An arginine gives this binding site its most distinctive feature: a fixed positive charge, held on a helix, that an antibody can answer with a negative one. The target was the Cysteine-rich VLP domain-containing protein from Lachnospiraceae, possibly only one domain of it. The binder was an antibody Fv, a heavy chain paired with a light chain. Structures and binding effects alike were computed, not measured, so whether any of these designs really binds remained unknown.

Target sequence: MPRTEKQGGRICRRCLLYEMAESAEYQNVYAYIEGLDDEIRAPKALYEKRLSCCKSCGMLLSGMCRACGCFVELRAAIAANRCPYEKWQR

Starting design: VH: QVQLVQSGAEVKKPGASVKLSCKASGYNFTFYFMHWVRQAPGQSLEWLGWISPLAGVAQYSQKFQDRVTITRDTSARTSYMELSSLRSGDTAVYFCARLFNFIDGSPLDYWGKGTLVTVSS VL: DIQMTQSPDSLAVSLGERATINCKSSQSLLPYGSGYYSLAWYQQKPGQPPKVLIYWASKRASGVPDRFSASGSGTDFTLTISSLQAADVAVYYCHQSLPNPWTFGQGTKVEIK

Structure prediction before any mutation:
Amino acid sequence: MPRTEKQGGRICRRCLLYEMAESAEYQNVYAYIEGLDDEIRAPKALYEKRLSCCKSCGMLLSGMCRACGCFVELRAAIAANRCPYEKWQR
Amino acid sequence: QVQLVQSGAEVKKPGASVKLSCKASGYNFTFYFMHWVRQAPGQSLEWLGWISPLAGVAQYSQKFQDRVTITRDTSARTSYMELSSLRSGDTAVYFCARLFNFIDGSPLDYWGKGTLVTVSS
Amino acid sequence: DIQMTQSPDSLAVSLGERATINCKSSQSLLPYGSGYYSLAWYQQKPGQPPKVLIYWASKRASGVPDRFSASGSGTDFTLTISSLQAADVAVYYCHQSLPNPWTFGQGTKVEIK
């Protein structure tokens, strides 16, 4: 995950995790994604497609889906996962 | 290790509410989802809902949506389940259980010992 | 809601013999592509919470003996205990975890004959 510059002094409500200021809580999510086995990990193209769906979804709030209670990057990174509200099928 | 310690047995009258607790230890409480499941005497297990302790977002079984509230206190590493408008059919053992990980189909790998709630006049 | 129906409701098996429990879902649990079946098997002894034995239809959980195995696809699933031991006397539940609600079978009580 690329590390971007810190944003101006407000929390980005519509950001994904990699766009937000670091905290210990969000670092656990990054560590989990980085540690996924290749067999479990979604291919890069699939992952990016899923994130694109979540980025434009009205349920996104500060990297989390208000509907599923997950960080969208975490759920999207697992190839076998699905959106429980069917905003992405694959 | 992982331990889920649940609050003690409750006796309630119909129409009352009950709020049960589940204190977690031995793992990163905020990272793993917590589920609540009940079991009436001699019956099968019935899923009530889950909470993401990190996000504080909960989902409920449609059957219980009007009466159940699942919350958490991250500093206390504790999840709570409140069931309102109790009736005799709510007599059951109520379990909390941790979801193993975030891969779909993952099981509930650690369970509390359960809390008996008895609803009688 | 997805109904999960187990058979039989109770089962008496001699020590060392095979026990077989069936579970049928009211809807297909077939996953997308290379996804996993959202089906698990739990063991519950009196006065204890359930304990996971199998998940993803066939994957044994950590610490579960090899005599436990499971298979199935679509709507039909089977748990097998290849050589019943005294410690295996319990109620067994199948469980599906597709969103929402999660549902359990009615349980199968396994006893020694």
């Amino acid at each position: 995950m690329p590390r971007t510059e810190k944003q101006g002094g407000r929390i980005c409500r519509r950001c994904l995790l990699y766009e937000m200021a670091e905290s210990a809580e969000y670092q656990n999510v990054y560590a989990y994604i980085e540690g996924l086995d290749d067999e479990i990990r979604a291919p890069k193209a699939l992952y990016e497609k899923r994130l694109s769906c979540c980025k434009s979804c009205g349920m996104l709030l500060s990297g989390m889906c208000r509907a599923c209670g997950c960080f969208v990057e975490l759920r999207a990174a697992i190839a076998a996962n699905r959106c429980p509200y069917e905003k992405w099928q694959r | 290790q992982v331990q889920l310690v649940q609050s003690g047995a409750e006796v309630k009258k119909p129409g009352a509410s009950v709020k049960l607790s589940c204190k977690a230890s031995g793992y990163n409480f905020t990272f793993y989802f917590m589920h609540w499941v009940r079991q009436a005497p001699g019956q099968s297990l019935e899923w009530l809902g889950w909470i993401s302790p990190l996000a504080g977002v909960a989902q409920y079984s449609q059957k219980f949506q009007d009466r159940v509230t699942i919350t958490r206190d991250t500093s206390a590493r504790t999840s709570y389940m409140e069931l309102s408008s109790l009736r005799s059919g709510d007599t059951a053992v109520y379990f909390c259980a941790r979801l193993f990980n975030f891969i779909d189909g993952s099981p509930l790998d650690y369970w509390g010992k359960g809390t008996l709630v008895t609803v009688s006049s | 809601d997805i109904q999960m129906t187990q058979s039989p409701d109770s089962l008496a098996v001699s020590l060392g013999e095979r026990a077989t429990i069936n579970c049928k879902s009211s809807q297909s649990l077939l996953p997308y592509g290379s996804g996993y079946y959202s089906l698990a098997w739990y063991q519950q002894k009196p006065g204890q919470p359930p304990k996971v034995l199998i998940y993803w239809a066939s994957k044994r959980a950590s610490g579960v003996p090899d005599r436990f195995s499971a298979s199935g696809s679509g709507t039909d699933f089977t748990l097998t205990i290849s050589s019943l031991q005294a410690a295996d006397v319990a109620v067994y539940y199948c469980h599906q975890s597709l969103p929402n609600p999660w549902t359990f079978g009615q349980g199968t009580k396994v006893e020694i004959k």

Binder residues carry the prefix H: or L:, and residues without a prefix belong to the target. Numbers run sequentially along each chain as shown, not by an antibody numbering scheme.

The arginine was R75. In the starting design, H:D104 in CDR-H3 formed a salt bridge with it, and also hydrogen-bonded through its side chain to the backbone of R82 and through its own backbone to N81. Nearby, H:F102 lay against Y32 and L74, and H:I103 against I40 and I78. CDR-H1 placed H:F31 on the helix bearing N28, V29 and Y32, and H:F33 on the loop at G69 and C70. In CDR-H2, H:L54 met E25 and F71. The light chain covered the far edge, with L:Y32 on R82 and Q89, L:Y36 on A80 and L:P99 on P84.

### Candidate 1: positions H:31, H:33 and H:52

This candidate combined F to I at position H:31, F to Y at H:33 and S to D at H:52. H:F31 had covered N28, V29 and Y32, and H:F33 had covered G69 and C70, while H:S52 had no steady contact. Predicted binding was greatly reduced, and the parent was kept. None of the new side chains could be placed reliably. One likely factor was the loss of the aromatic ring at H:31, though the three mutations were not separated.

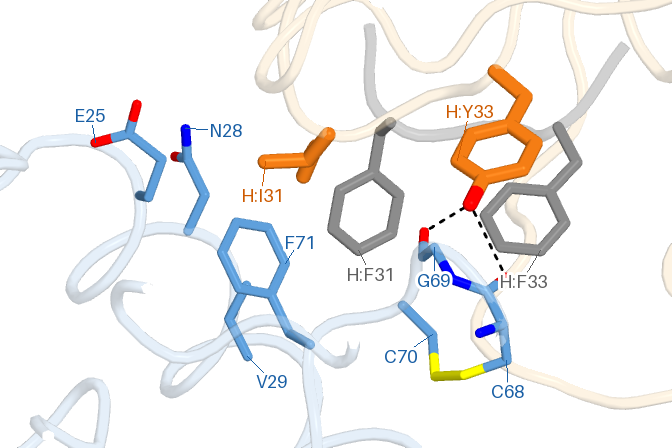
Mutations F to I at H:31 and F to Y at H:33, with the old side chains in gray, the new ones in orange and target residues including N28, V29, G69 and C70 in blue. Each close-up shows one of several predicted models, with close polar atoms joined by dashes; the description keeps to bonds found in a majority of the models.

### Candidate 2: position H:101

A single mutation, N to I at position H:101, altered CDR-H3 where the asparagine only brushed Y32. The candidate fell far behind the parent in the prediction and was dropped. The model gave no trustworthy placement for the isoleucine. Exchanging a polar side chain for a purely hydrophobic one probably suited this spot poorly, although so light a contact did not explain the size of the effect.

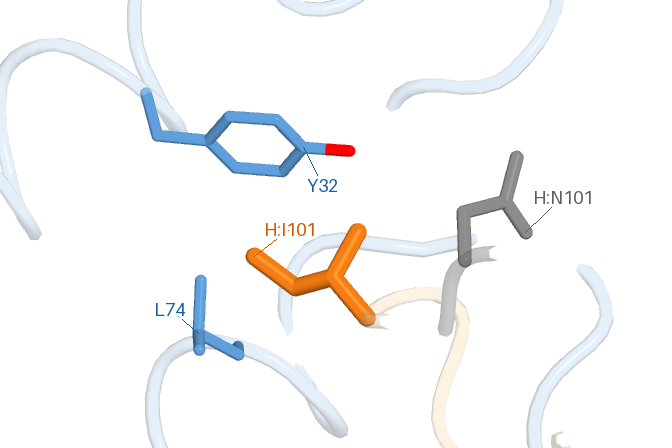
Mutation N to I at H:101, shown with Y32 and L74.

### Candidate 3: positions H:102, H:104 and L:98

Here F to L at position H:102 and D to R at H:104 were joined by L to Y at L:98. H:F102 had rested on Y32 and L74, H:D104 had held R75 and R82, and L:L98 had only grazed R82. The combination was predicted to be strongly deleterious, so the parent stood. No new contacts could be assigned with confidence. An arginine at H:104 would have set positive charge against positive R75, a plausible contributor to the loss.

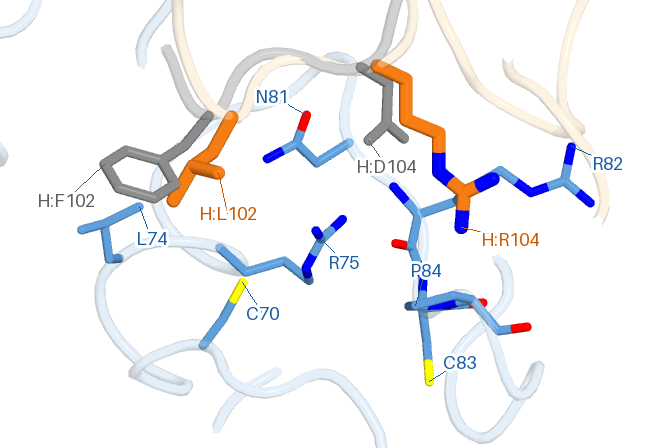
Mutations D to R at H:104 and F to L at H:102, laid onto the parent's pose near L74, R75, N81 and R82.

### Candidate 4: positions H:57, L:32 and L:36

The mutations were V to Q at position H:57, Y to L at L:32 and Y to H at L:36. H:V57 had made no steady contact, L:Y32 had lain against R82 and Q89, and L:Y36 had lain against A80. In silico the candidate underperformed the parent by a wide margin and was not carried forward. Its interface could not be resolved. Leucine lacks tyrosine's aromatic ring and hydroxyl, which may have weakened the hold on R82 and Q89, but the blame could not be assigned to one position.

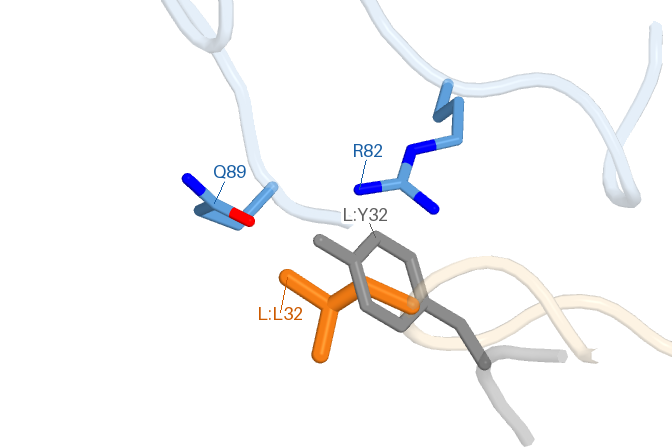
Mutation Y to L at L:32, laid onto the parent's pose beside R82 and Q89.

### Candidate 5: position H:104

D to S at position H:104 was tested alone. The aspartate had bridged to R75, bonded to the backbone of R82, and packed against N81 while its backbone bonded there too. The predicted effect was strongly negative, and the parent remained. The serine's position was uncertain. Serine is polar but uncharged, so it could not have replaced the salt bridge to R75, which was the likeliest reason.

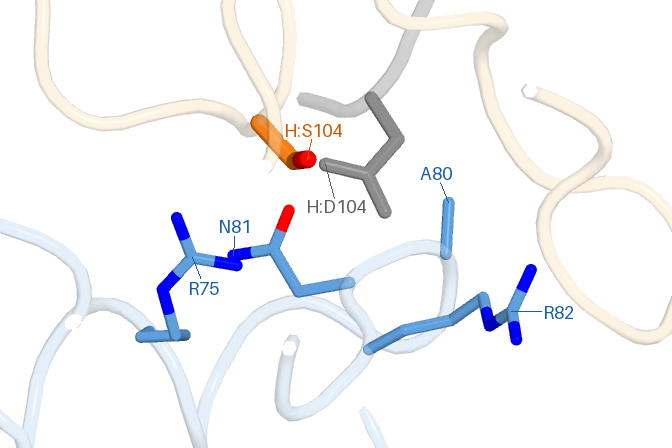
Mutation D to S at H:104, shown with R75, A80, N81 and R82.

### Candidate 6: positions H:55, H:103 and L:35

This candidate carried A to L at position H:55, I to M at H:103 and G to E at L:35. H:A55 had touched M64, H:I103 had filled the space by I40 and I78, and L:G35 had made only a faint contact with A80. Predicted binding was reduced, though less drastically than for the candidate before it, and the parent was retained. With no dependable contacts for the new residues, the result could not be traced to any one of them.

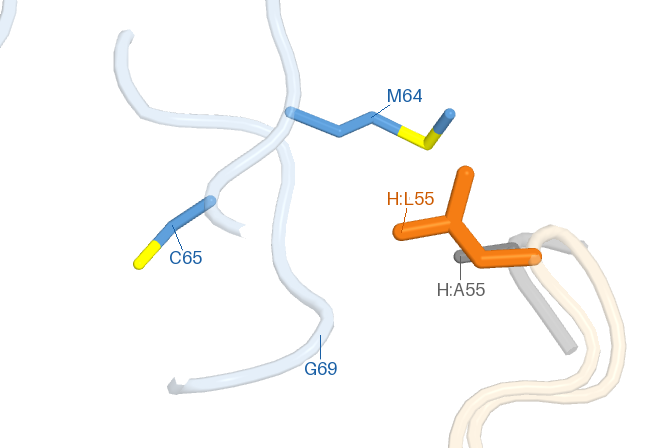
Mutation A to L at H:55, laid onto the parent's pose near M64, C65 and G69.

### Candidate 7: position L:99

P to Y at position L:99 was the only change. In CDR-L3, the proline had packed against P84. The candidate came out behind the parent in the prediction and was set aside. The tyrosine found no well-defined position. It is much larger than proline, and the space beside P84 may not have accommodated it.

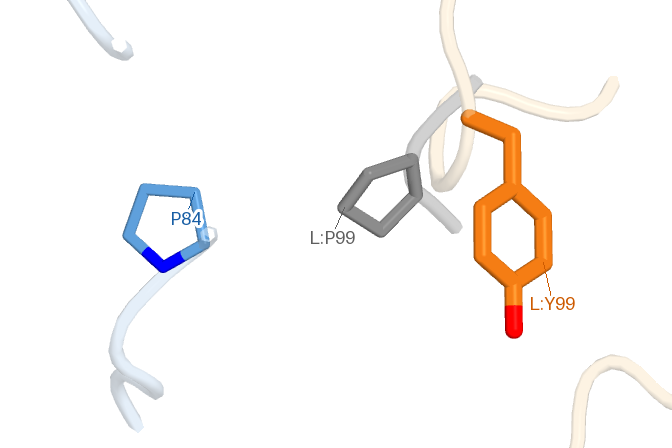
Mutation P to Y at L:99, shown with P84.

### Candidate 8: positions H:31, H:54 and H:58

Three mutations came together: F to W at position H:31, L to Y at H:54 and A to T at H:58. H:F31 had covered N28, V29 and Y32, H:L54 had touched E25 and F71, and H:A58 had touched nothing steadily. The candidate outperformed the parent in silico and became the new parent. H:W31 extended its contacts to L74, while H:Y54 hydrogen-bonded to E25 and also reached M64; H:T58 still made no steady contact. The whole pose shifted, moving H:F102 from Y32 to F71, bringing H:F100 onto Y32 and costing H:I103 its contact with I40. Larger aromatic side chains plausibly helped, but their shares could not be separated.

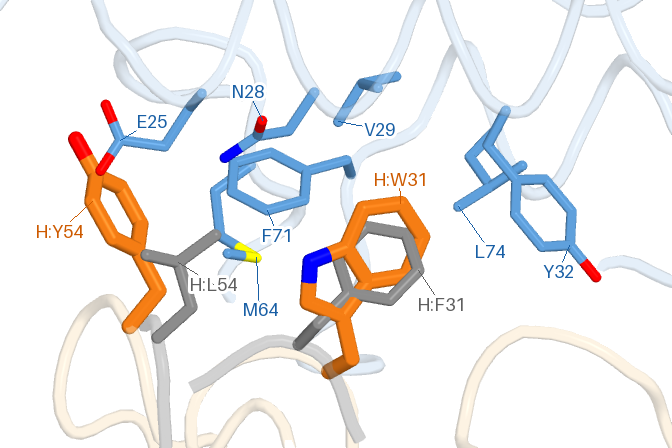
Mutations L to Y at H:54 and F to W at H:31, shown with E25, N28, V29, Y32, M64, F71 and L74.

### Candidate 9: positions H:52, H:102 and H:103

Against this new parent, S to K at position H:52 was combined with F to V at H:102 and I to M at H:103. H:S52 now hydrogen-bonded to the backbone of G69, H:F102 packed on C70, F71 and L74, and H:I103 packed on I78. Predicted binding dropped sharply, leaving the parent in place. The replacements had no reliable placement. Valine is smaller than phenylalanine and has no ring, so it probably covered less of the hydrophobic surface around F71 and L74.

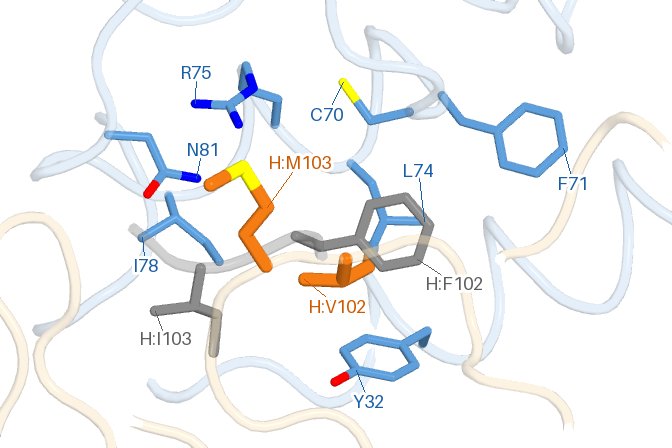
Mutations F to V at H:102 and I to M at H:103, shown with C70, F71, L74, I78 and N81.

### Candidate 10: positions H:54, H:57 and H:103

The set was Y to F at position H:54, V to I at H:57 and I to G at H:103. H:Y54 had bonded to E25 and packed on M64 and F71, H:V57 had packed on R66 and G69, and H:I103 on I78. The set was predicted to be strongly deleterious, and the parent was kept. Its contacts could not be defined. Phenylalanine has no hydroxyl and could not have kept the hydrogen bond to E25, one possible cause among the three mutations.

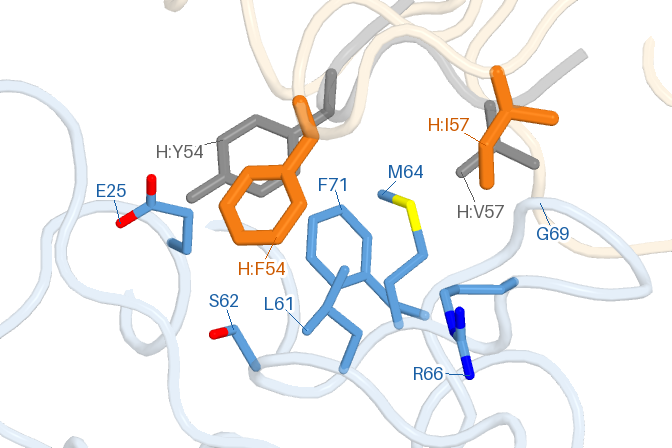
Mutations Y to F at H:54 and V to I at H:57, shown with E25, M64, R66, G69 and F71.

### Candidate 11: positions H:28, H:31 and H:55

N to T at position H:28, W to F at H:31 and A to L at H:55 were introduced together. H:N28 had made no steady contact, H:W31 had covered N28, V29, Y32 and L74, and H:A55 had only skimmed M64. The candidate came out ahead in the prediction and replaced the parent. H:L55 now packed on both L61 and M64, H:F31 touched N28, V29 and F71, and H:T28 barely met N28. H:Y54 also gained a hydrogen bond to the backbone of S62. The larger hydrophobic side chain at H:55 was a likely contributor, though not an isolated one.

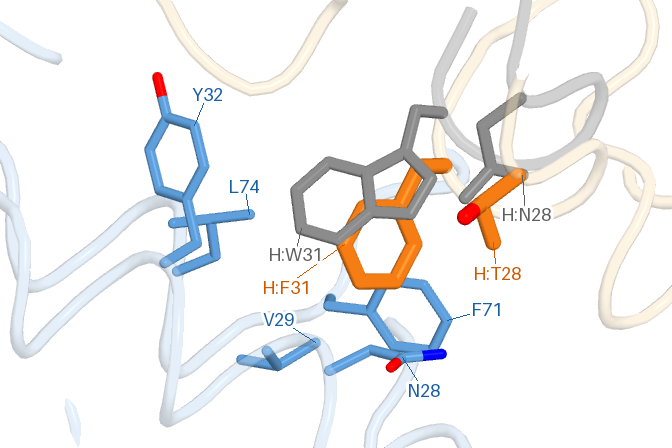
Mutations W to F at H:31 and N to T at H:28, shown with N28, V29, Y32, F71 and L74.

### Candidate 12: positions H:33, H:54 and L:34

This candidate joined F to L at position H:33, Y to H at H:54 and S to K at L:34. H:F33 had packed on G69 and C70, H:Y54 had spanned E25, S62, M64 and F71, and L:S34 had hydrogen-bonded to R90. It trailed the parent badly in silico and was rejected. H:L33 kept G69 but lost C70. H:H54 kept most of its contacts and bonded to E25, whereas L:K34 made no steady contact. Lysine shares the positive charge of R90, so repulsion there may have contributed.

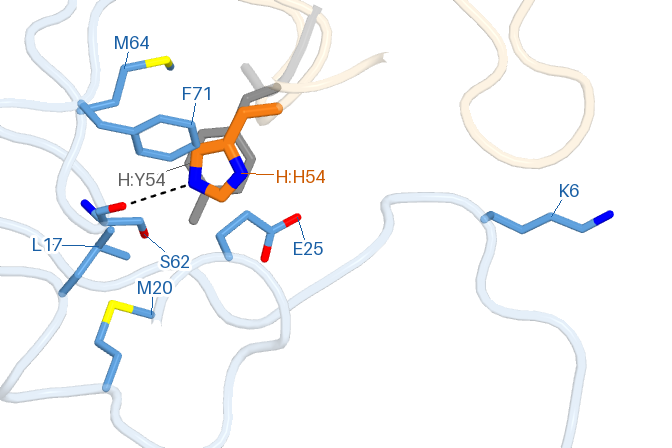
Mutation Y to H at H:54, shown with E25, S62, M64 and F71.

### Candidate 13: position H:101

N to D at position H:101 was made alone. In the current parent, the asparagine packed on C70 and its backbone hydrogen-bonded to R75. The mutation was predicted to be beneficial and was carried forward. H:D101 hydrogen-bonded to Y32 and packed on it. H:F102 returned to Y32, giving up C70 and F71, while H:F100 left Y32. The new polar contact with the tyrosine probably favored the aspartate.

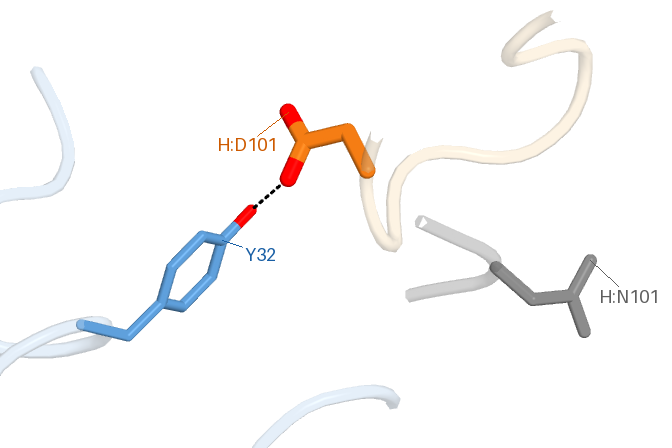
Mutation N to D at H:101 beside Y32, with the old binder laid onto the new pose.

### Candidate 14: positions H:31, H:54 and H:59

The mutations were F to L at position H:31, Y to N at H:54 and Q to F at H:59. H:F31 had covered N28, V29, Y32, F71 and L74, H:Y54 had packed on E25, S62, M64 and F71, and H:Q59 had hydrogen-bonded to Y85. The predicted effect was heavily negative, and the parent held its place. H:L31 merely grazed the helix, H:N54 kept only E25 and F71, and H:F59 lost Y85. The pose also shifted. Two smaller, non-aromatic side chains probably left much of the surface uncovered.

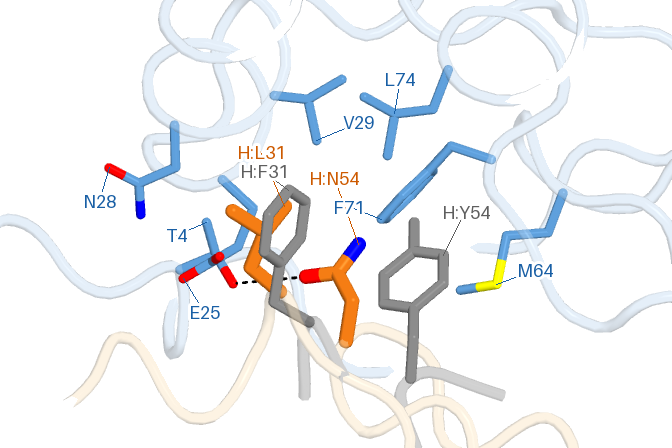
Mutations Y to N at H:54 and F to L at H:31, shown with E25, N28, V29, M64, F71 and L74.

### Candidate 15: position H:30

T to M at position H:30 tested the edge of CDR-H1, where the threonine lightly touched E25 and F71. Predicted binding was essentially unchanged, so the parent was retained. H:M30 kept only a faint contact with E25, and L:S34 gained a hydrogen bond to R82. A side chain with so little contact probably had little to lose.

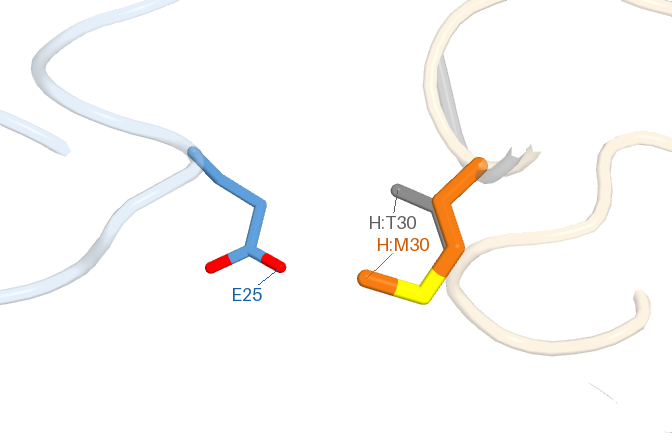
Mutation T to M at H:30, shown with E25.

### Candidate 16: positions H:31, H:55 and L:35

F to T at position H:31, L to Q at H:55 and G to S at L:35 were combined. H:F31 had spanned N28, V29, Y32, F71 and L74, H:L55 had packed on L61 and M64, and L:G35 had barely met A80. The candidate was predicted to be far inferior, and the parent was kept. No new contact could be read with confidence. Threonine is small and partly polar, a probable handicap on the surface that the phenylalanine had covered.

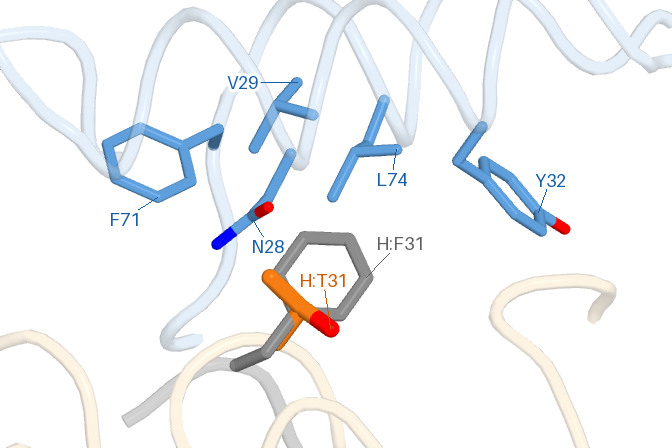
Mutation F to T at H:31, shown with N28, V29, Y32, F71 and L74.

### The best design

The best design was therefore Candidate 13, predicted to bind far better than the starting design. It differed from the start by N to T at H:28, L to Y at H:54, A to L at H:55, A to T at H:58 and N to D at H:101. H:31 had returned to phenylalanine.

Best design: VH: QVQLVQSGAEVKKPGASVKLSCKASGYTFTFYFMHWVRQAPGQSLEWLGWISPYLGVTQYSQKFQDRVTITRDTSARTSYMELSSLRSGDTAVYFCARLFDFIDGSPLDYWGKGTLVTVSS VL: DIQMTQSPDSLAVSLGERATINCKSSQSLLPYGSGYYSLAWYQQKPGQPPKVLIYWASKRASGVPDRFSASGSGTDFTLTISSLQAADVAVYYCHQSLPNPWTFGQGTKVEIK

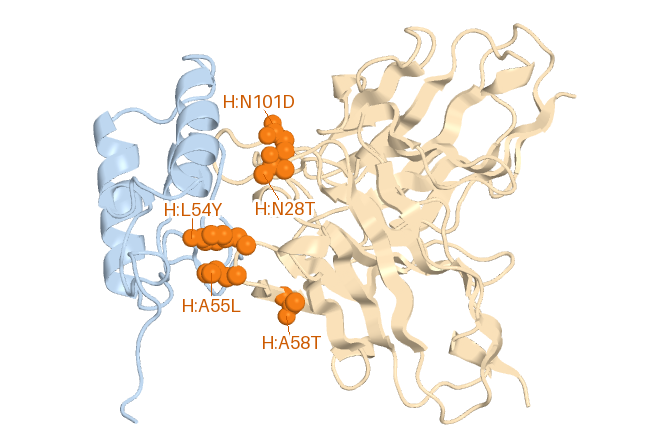
The whole final complex, with the target in pale blue, the binder in pale orange and the side chains that differ from the start as orange spheres.

### What this target wanted from a binder

The firmest lessons came from mutations tested alone. The predictions favored a negative charge at H:104 facing R75, since serine there was costly; arginine also failed, but in a combination. At H:101 they favored aspartate, which engaged Y32, over asparagine, and isoleucine was to be avoided. Proline was preferred to tyrosine at L:99, and H:30 tolerated change.

Other lessons were less certain because mutations came together. An aromatic residue at H:31 appeared in every design carried forward, while isoleucine, leucine and threonine appeared only in rejected ones. Tyrosine at H:54 suited the mixed surface of E25, S62, M64 and F71 better than the sets containing phenylalanine, histidine or asparagine. Leucine at H:55 depended on its setting: it was in a losing set early and a winning one later, after the pose had shifted.

The predictions also gave no support for replacing phenylalanine at H:33 or H:102, isoleucine at H:103, the small serine at H:52, the glutamine at H:59 that met Y85, or the light-chain tyrosines at L:32 and L:36. The safest course was to keep these, and to avoid placing positive charge near R75 or trimming the aromatic side chains that covered the helix and the neighboring loop.